The target was putative 2'-deoxynucleoside 5'-phosphate N-hydrolase 1 from Thermofilum pendens: MKVYLAAPMRGDRSALANVKKLLQALEERGYVVLTKHVADDVLDVEKGMTPREVFERDIRLLEEADVLVAEVSYPSLGVGFEIAYFLLRGKPVIALALRERLESVSAMIRGITWENFRLVAYSDVDEAIEKLDSMLPGSVDMQ

The starting antibody Fv, with VH and VL each numbered sequentially, was: VH: QVQLVQSGAEVKKPGASVKVSCKASGYNVKYYDIHWVRQAPGQGLEWMGYINPASGKTKYNEKFRGKATMTSDTSASTAYMELSSLRSDDTAVYYCARSAFLTLVLYYWGQGTTVTVSS VL: DIVMTQSPSTLSASVGDRVTITCKASQDIDEELAWYQQKPGKAPKLLISDATTLQSGVPSRFSGSGSGTEFTLTISSLQPDDFATYFCQQSDDTPVTFGQGTKLEIK

The two are predicted to dock like this:
Amino acid sequence: MKVYLAAPMRGDRSALANVKKLLQALEERGYVVLTKHVADDVLDVEKGMTPREVFERDIRLLEEADVLVAEVSYPSLGVGFEIAYFLLRGKPVIALALRERLESVSAMIRGITWENFRLVAYSDVDEAIEKLDSMLPGSVDMQ
Amino acid sequence: QVQLVQSGAEVKKPGASVKVSCKASGYNVKYYDIHWVRQAPGQGLEWMGYINPASGKTKYNEKFRGKATMTSDTSASTAYMELSSLRSDDTAVYYCARSAFLTLVLYYWGQGTTVTVSS
Amino acid sequence: DIVMTQSPSTLSASVGDRVTITCKASQDIDEELAWYQQKPGKAPKLLISDATTLQSGVPSRFSGSGSGTEFTLTISSLQPDDFATYFCQQSDDTPVTFGQGTKLEIK
């Protein structure tokens, strides 16, 4: 199963430590995470990529991925775009929010009632990954 | 638009088997499960299990394990449910229904297939 | 298995009446509850998901409420098209389970 892991790359990156743990936990369970760069400390444009190159790469990865796992505890225009893109393609989105941040998540995300979307609260990454395993037909023979 | 079209009514004798089909159209079958639900005459709804047609992965209600076999043909966008060793109490309408794999809510239903088992 | 208990089993009502059907779960299922309408000879039709979310094309006289273990489907002003059997379904865990059904009949 190919996972697009989405998280803020700009603005408030207070969840970055959890995103790094989540990336590692997903890979340890045999998921193919297409977006390892989401856990980087340095922006893609600071690595020499143009905005067009970033966009074209990320669209290709969105098309390739089977599921979007999005950290939405802190606002990001990019994550919002990726969620909308994935949902409108009929693909599944699981949004993860820190429990203490849940009420601060945008109404446009909290209010989604579509069958291919789940918003999940978590307190730590162990809880988040356990909930993901129960929802995903994982690459390690989940039933 | 999403459609689930099932095979026609079947009349069988006890001990026979029957295979019901459910052809899906109007969506990408990879991201959705096909569920099977039975309804005996004058009775309620009873969930039998689901299959993901793309991966072939199944979940059965343990009540029907060994009785029902769910399979799929991804190239034909078709799910199948086979009942073995039919008895008169297997007489029912059998529905297929679709959910996204993140939910167990059944948003779309086939028209149903009546299976009659009589001696 | 999560047992779903519907009441009443049969309800007689007149056009224009407000009707209420209840569904009780044997354990806390949060808001993971759906309501279906079934007419004779036809497949069930989803009315409400997640206890309260009205599906597209379903008349606004239908509403759902509840969480945890007790849930209610309400029809605020009964119409001739509403005479049918109604089922609740928990969507929390497998095996998926339904209530026994409520047959809504014309008085």
């Amino acid at each position: 199963m190919k996972v697009y892991l989405a998280a803020p790359m700009r603005g408030d990156r207070s969840a970055l430590a959890n995103v790094k743990k989540l990336l590692q936990a997903l890979e340890e369970r045999g998921y193919v995470v297409l977006t390892k760069h989401v856990a980087d400390d340095v922006l893609d444009v600071e690595k020499g990529m143009t905005p067009r190159e970033v966009f074209e790469r990320d669209i290709r990865l969105l098309e390739e991925a089977d599921v979007l796992v999005a950290e939405v505890s802190y606002p990001s225009l990019g994550v919002g775009f990726e969620i909308a893109y994935f949902l409108l393609r009929g693909k599944p989105v699981i949004a993860l929010a820190l429990r203490e941040r849940l009420e601060s998540v945008s109404a446009m995300i909290r209010g989604i009632t579509w069958e291919n979307f789940r918003l999940v609260a978590y307190s730590d990454v162990d809880e988040a990954i356990e909930k993901l395993d129960s929802m995903l037909p994982g690459s390690v023979d989940m039933q | 638009q999403v459609q689930l079209v099932q095979s026609g009514a079947e009349v069988k004798k006890p001990g026979a088997s029957v295979k019901v089909s459910c052809k899906a159209s109007g969506y990408n079958v990879k991201y959705y499960d096909i569920h099977w639900v039975r309804q005996a005459p004058g009775q309620g709804l009873e969930w039998m299990g689901y299959i993901n047609p793309a991966s072939g992965k199944t979940k059965y209600n343990e009540k029907f394990r060994g009785k029902a076999t769910m399979t799929s043909d991804t190239s034909a966008s078709t799910a199948y449910m086979e009942l073995s060793s039919l008895r008169s109490d297997d007489t029912a309408v059998y529905y297929c229904a679709r959910s996204a794999f993140l939910t167990l809510v059944l948003y779309y239903w086939g028209q149903g297939t009546t299976v009659t088992v009589s001696s | 298995d999560i047992v779903m208990t519907q009441s009443p089993s049969t309800l007689s009502a007149s056009v224009g009446d407000r009707v209420t059907i209840t569904c009780k779960a044997s354990q806390d299922i949060d808001e993971e509850l759906a309501w279906y309408q079934q007419k004779p000879g036809k497949a069930p039709k989803l009315l409400i998901s997640d206890a309260t979310t009205l599906q597209s094309g379903v008349p606004s006289r239908f509403s759902g409420s509840g969480s945890g273990t007790e849930f209610t489907l309400t029809i605020s002003s009964l119409q001739p098209d509403d005479f049918a059997t109604y089922f609740c379904q928990q969507s929390d865990d497998t095996p998926v389970t339904f209530g026994q059904g409520t047959k809504l009949e014309i008085k």

All structures and outcomes here were computed from models of the binding interface, and none was measured.

The first mutant, VH Y31Q and Y107D with VL E32Q, scored far below the starting design. Originally, VH Y31 lay against target D66, K91 and P92, VH Y107 against target E115, and VL E32 formed a salt bridge with target R118. The mutant could not be placed reliably, but neutralizing that bridge and bringing an acid near E115 were plausible costs.

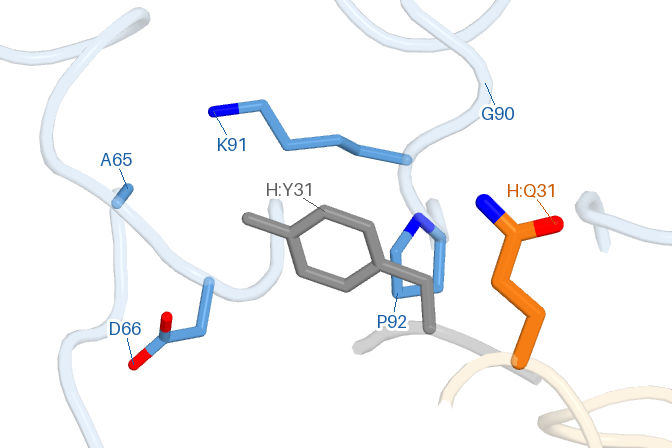
VH Y31Q is shown with the old side chain gray, the new one orange, and target A65, D66, G90, K91 and P92 blue. These views use one predicted model apiece and draw its polar contacts as dashes; some don't hold up in repeat predictions, and the text doesn't count them.

VH I34M, N52K and S55Y together scored slightly above the start and became the running best. None of the original residues had held a steady contact, nor did VH M34. In CDR-H2, K52 now grazed target P137, while Y55 reached target P137, D141 and M142 and made a backbone hydrogen bond with Q143. This wider footprint may have outweighed the lost packing of VH Y32 against target E115.

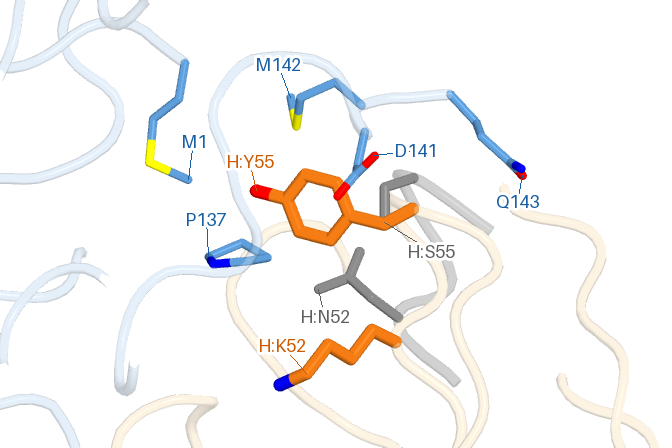
VH S55Y and N52K are shown with target M1, P137, D141, M142 and Q143.

Combining VH K30N, Y31N and L102I was predicted to destabilize the complex relative to the running best. In CDR-H1, N30 gave up the lysine's salt bridge to target D66, and N31 only brushed target G90 and K91. VH I102 kept the leucine's contacts and added packing against target N116 and R118, apparently too little to compensate.

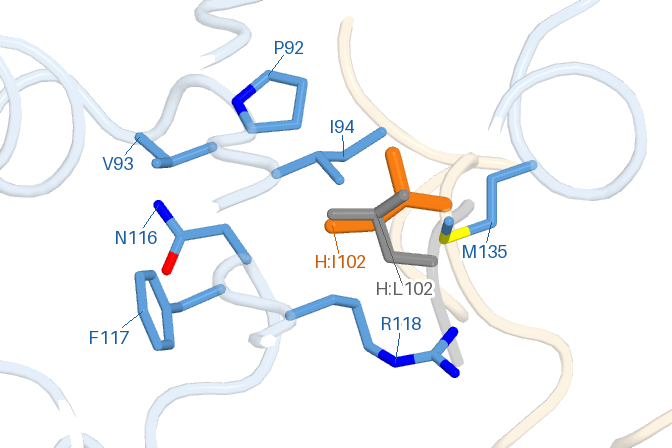
VH L102I is shown among target P92, I94, N116, F117 and R118.

The mutant carrying VH Y31F, Y55S and T103S scored level with the running best and was not kept. The binder shifted, and VH F31 settled against target M1, D66, V67, P92 and P137. Neither serine made a lasting contact, and VH K30 lost its salt bridge, so gains and losses may have cancelled.

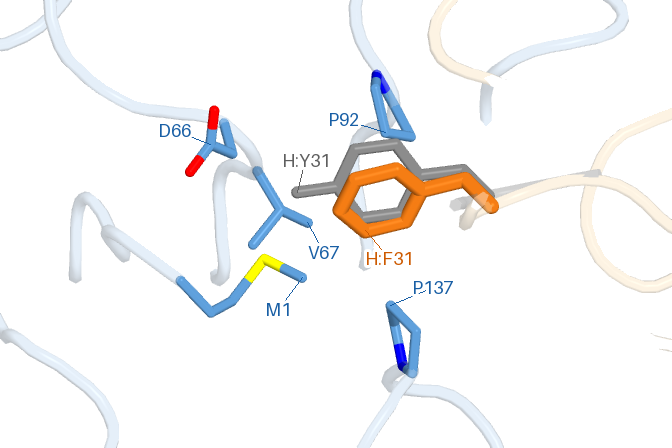
VH Y31F is shown with target M1, D66, V67, P92 and P137, the old binder overlaid on the new pose.

VH K30T, Y31L and L102G were predicted to stabilize the complex slightly and were carried forward. The pose moved: VH T30 had no bridge to target D66, VH L31 rested on target M1 and P92, and VH G102 gave up the leucine's packing against target P92, I94 and F117. Meanwhile, VH K52 gained hydrogen bonds to the backbone of target S134 and L136, whose carbonyls would suit a lysine amine. The benefit may have come from this reseating, though no single substitution could be credited.

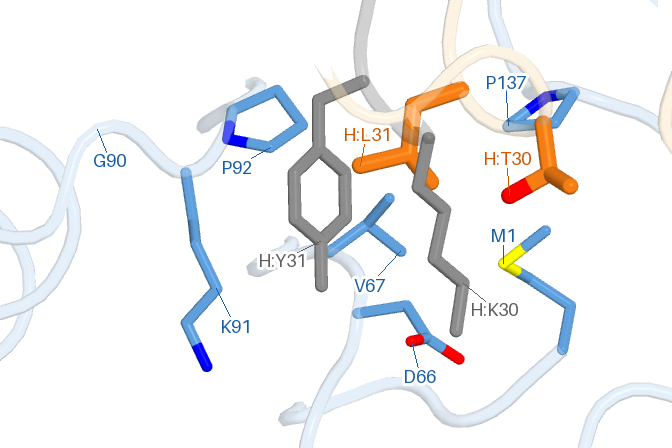
VH Y31L and K30T are shown near target M1, D66, P92 and P137.

With VH A54Y, A100N and F101M, the design scored far below the running best. VH Y54 and N100 hydrogen-bonded to the backbone of target M1 and E115, respectively. However, VH M101 lacked the phenylalanine's contact with target N116 and its main-chain hydrogen bond to E115, and VH K52 lost its bonds to the target backbone. The new polar contacts seemed a poor exchange.

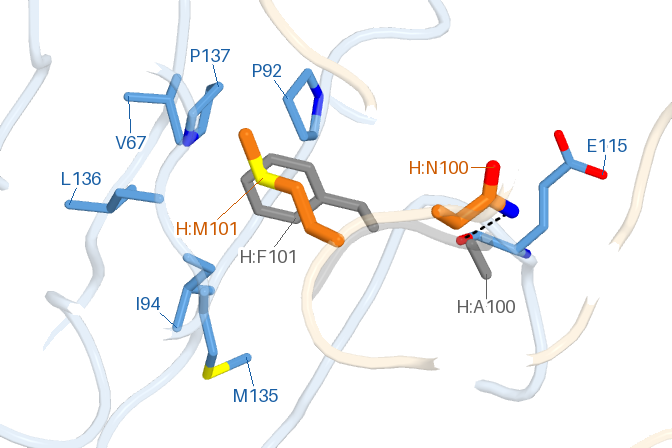
VH F101M and A100N are shown with target V67, P92, I94, E115 and P137.

VH T30I, Y32N and Y107E were predicted to destabilize the complex greatly. VH T30 and Y32 had only skimmed the target, whereas VH Y107 had leaned on target E115. No dependable pose emerged, so repulsion between the new glutamate and E115 remained a conjecture, albeit one consistent with the earlier aspartate at that position.

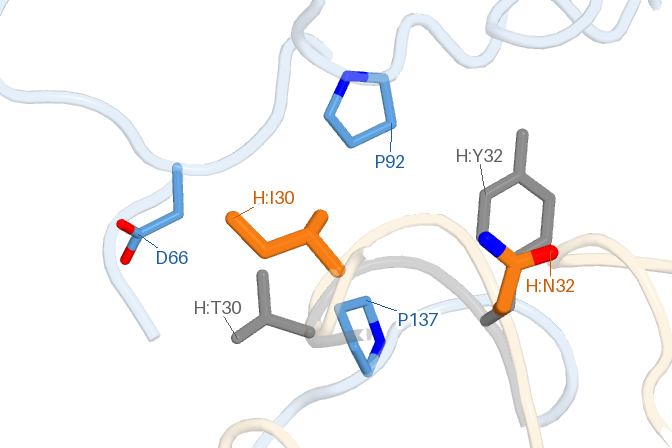
VH T30I and Y32N are shown with target D66, P92 and P137, the old binder overlaid on the new pose.

On its own, VH A54F scored below the running best. The alanine had made glancing contact with target M1 and P137, and the ring covered both, along with D66 and G138. Yet VH L31 lost target M1, and VH K52 lost its hydrogen bond to target S134. The added bulk probably disturbed its neighbours' fit.

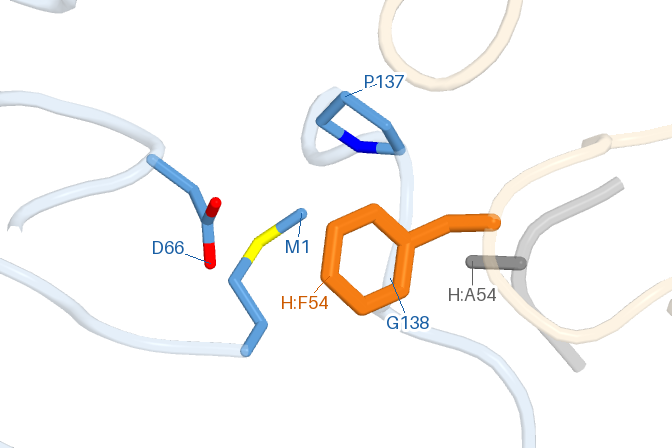
VH A54F is shown beside target M1, D66, P137 and G138.

A mutant with VH K52V and G102M plus VL E32Y scored far below the running best. Its placement was too uncertain to assign contacts. Valine could not reproduce the side-chain hydrogen bonds of VH K52, nor tyrosine the charge pairing of VL E32 with target R118, and either loss might have mattered, as might the bulk at VH 102.

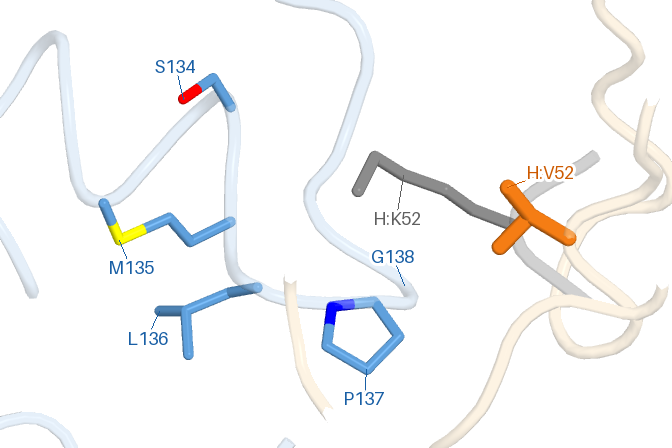
VH K52V is shown alongside target S134, M135, L136, P137 and G138.

VH K52F, A54V and R98N were also predicted to destabilize the complex by a wide margin. VH R98, at the base of CDR-H3, had formed a salt bridge with target E115, and VH K52 had held the target backbone at S134 and L136. Removing both positive side chains was a likely cause, though there was no trustworthy pose to confirm it.

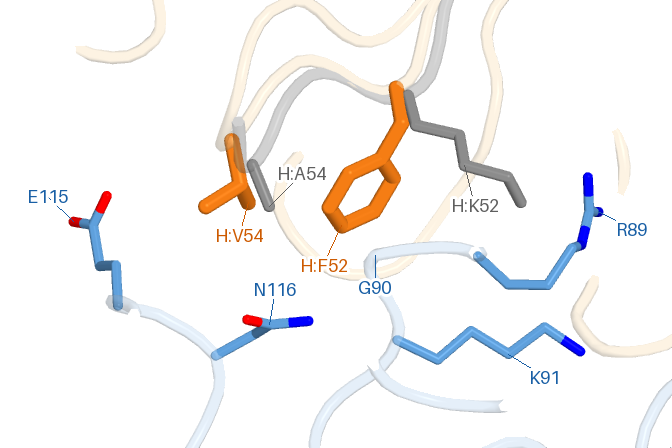
VH K52F and A54V are shown with target R89, G90, K91, E115 and N116, the old binder overlaid on the new pose.

VH F101M alone scored far below the running best. The phenylalanine had sat on the hydrophobic patch of target V67, P92, I94 and P137, also touching N116. Methionine lost V67 and N116 and traded the backbone bond with target E115 for one with R118, while VH K52 again lost its hydrogen bonds. A broad, rigid ring appeared to seat the binder in a way that a flexible chain could not.

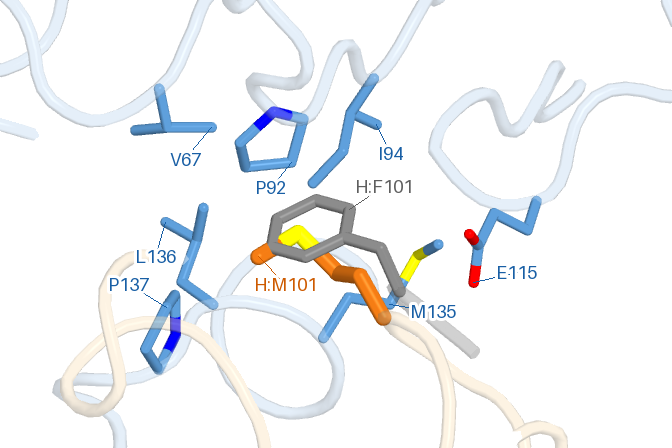
VH F101M is shown against target V67, P92, I94, E115 and P137.

The single substitution VH T103S scored above the running best and replaced it. The threonine in CDR-H3 had pressed against target R118, which the serine scarcely reached, and VH F101 gained contact with target V93. Removing the branching methyl group may have let the loop settle the ring more closely.

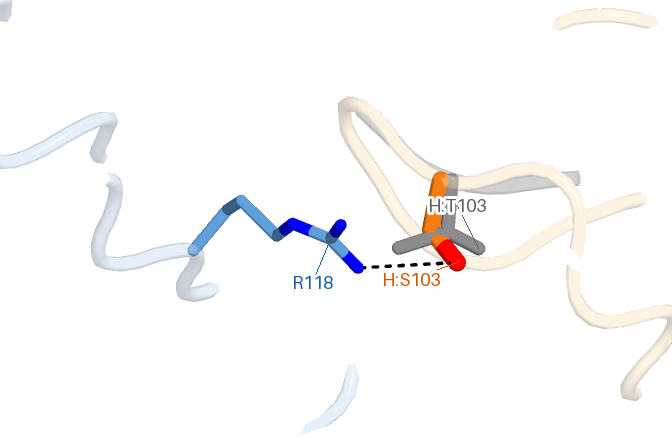
VH T103S is shown next to target R118.

VH L31V and G102D with VL E32K were predicted to destabilize the complex severely. VH L31 had covered target M1 and P92, and VH G102 had lain near target R118 and M135. The new contacts could not be resolved, but reversing the charge of VL E32, the partner of R118, was an obvious suspect.

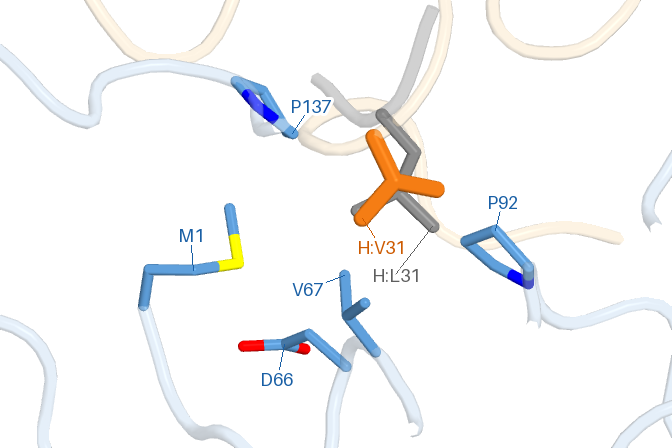
VH L31V is shown with target M1, D66, V67, P92 and P137.

Together, VH K52D, Y55S and G102L scored far below the running best, and no convincing pose was found. Aspartate could not donate the lysine's hydrogen bonds to target S134 and L136. Leucine at VH 102 had been accommodated earlier, but perhaps no longer suited the shifted binder.

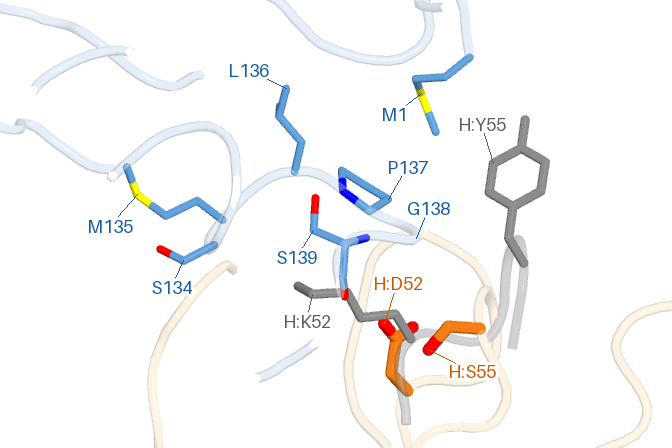
VH Y55S and K52D are shown with target M1 and the stretch from S134 to S139.

VH S103W scored on a par with the running best, so the serine stayed. Tryptophan restored packing against target R118, and VH Y55 and K57 picked up target M142, but VH Y55 lost its hydrogen bond to target M1 and VH F101 drew away from target V93. These changes may have offset one another, and small size alone did not seem to explain serine's advantage over threonine.

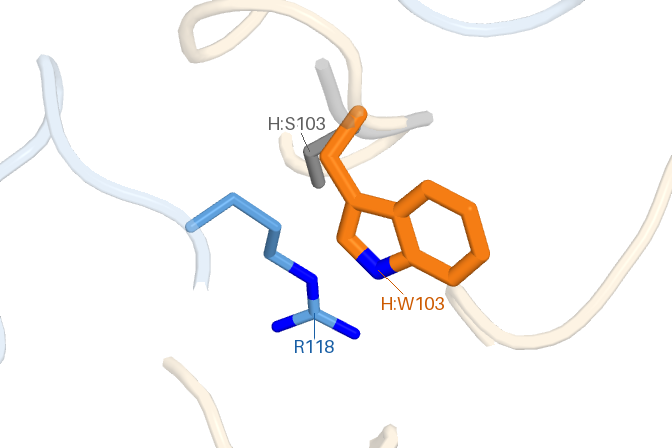
VH S103W is shown beside target R118.

By itself, VH Y55S left the predicted stability essentially unchanged, and the tyrosine was retained. It had hydrogen-bonded to the backbone of target M1 and lain over G138 and S139. Serine kept the G138 contact and bonded instead to the backbone of target P137, against which VH A54 now also rested. The ring thus appeared dispensable, pointing to VH K52D or G102L as the likelier problem in the mutant that had combined all three.

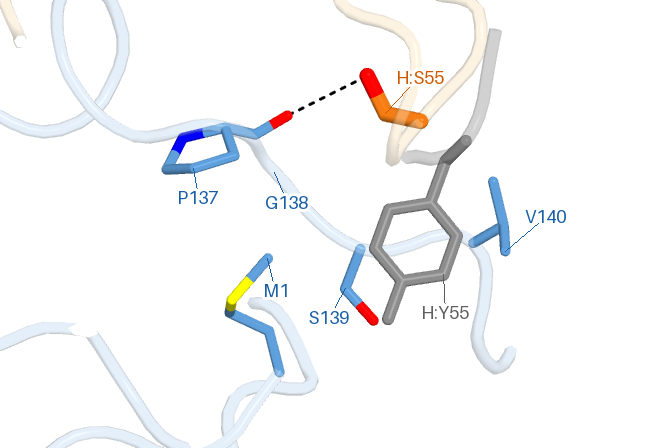
VH Y55S is shown with target M1, P137, G138, S139 and V140.

The best design overall carried VH K30T, Y31L, I34M, N52K, S55Y, L102G and T103S, with VL unchanged. It scored far above the start, and its interface was predicted with confidence. Its sequence was: VH: QVQLVQSGAEVKKPGASVKVSCKASGYNVTLYDMHWVRQAPGQGLEWMGYIKPAYGKTKYNEKFRGKATMTSDTSASTAYMELSSLRSDDTAVYYCARSAFGSLVLYYWGQGTTVTVSS VL: DIVMTQSPSTLSASVGDRVTITCKASQDIDEELAWYQQKPGKAPKLLISDATTLQSGVPSRFSGSGSGTEFTLTISSLQPDDFATYFCQQSDDTPVTFGQGTKLEIK

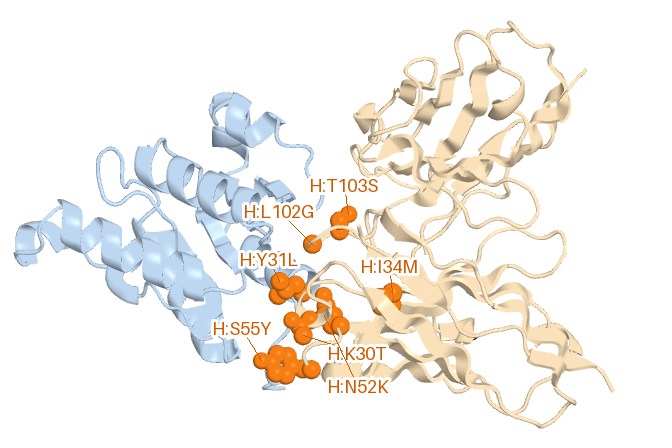
The final complex is shown with the target pale blue, the binder pale orange and the side chains that differ from the start as orange spheres.

The predictions most clearly favored phenylalanine at VH 101, spread across target V67, P92, V93, I94 and P137. Around it, they favored lysine at VH 52 for the backbone of target S134 and L136, arginine at VH 98 and tyrosines at VH 107 and 108 for target E115, glutamate at VL 32 for target R118, and a sizeable hydrophobic residue at VH 31 over target P92, although none of these was tested in isolation. Alanine at VH 54 and glycine at VH 102 suited the final pose. VH 55 accepted tyrosine or serine, and VH 103 preferred serine to threonine while tolerating tryptophan. The models argued against methionine at VH 101 and an aromatic ring at VH 54 and, less directly, against an acid at VH 107 or removing or reversing the charges at VH 52, VH 98 and VL 32.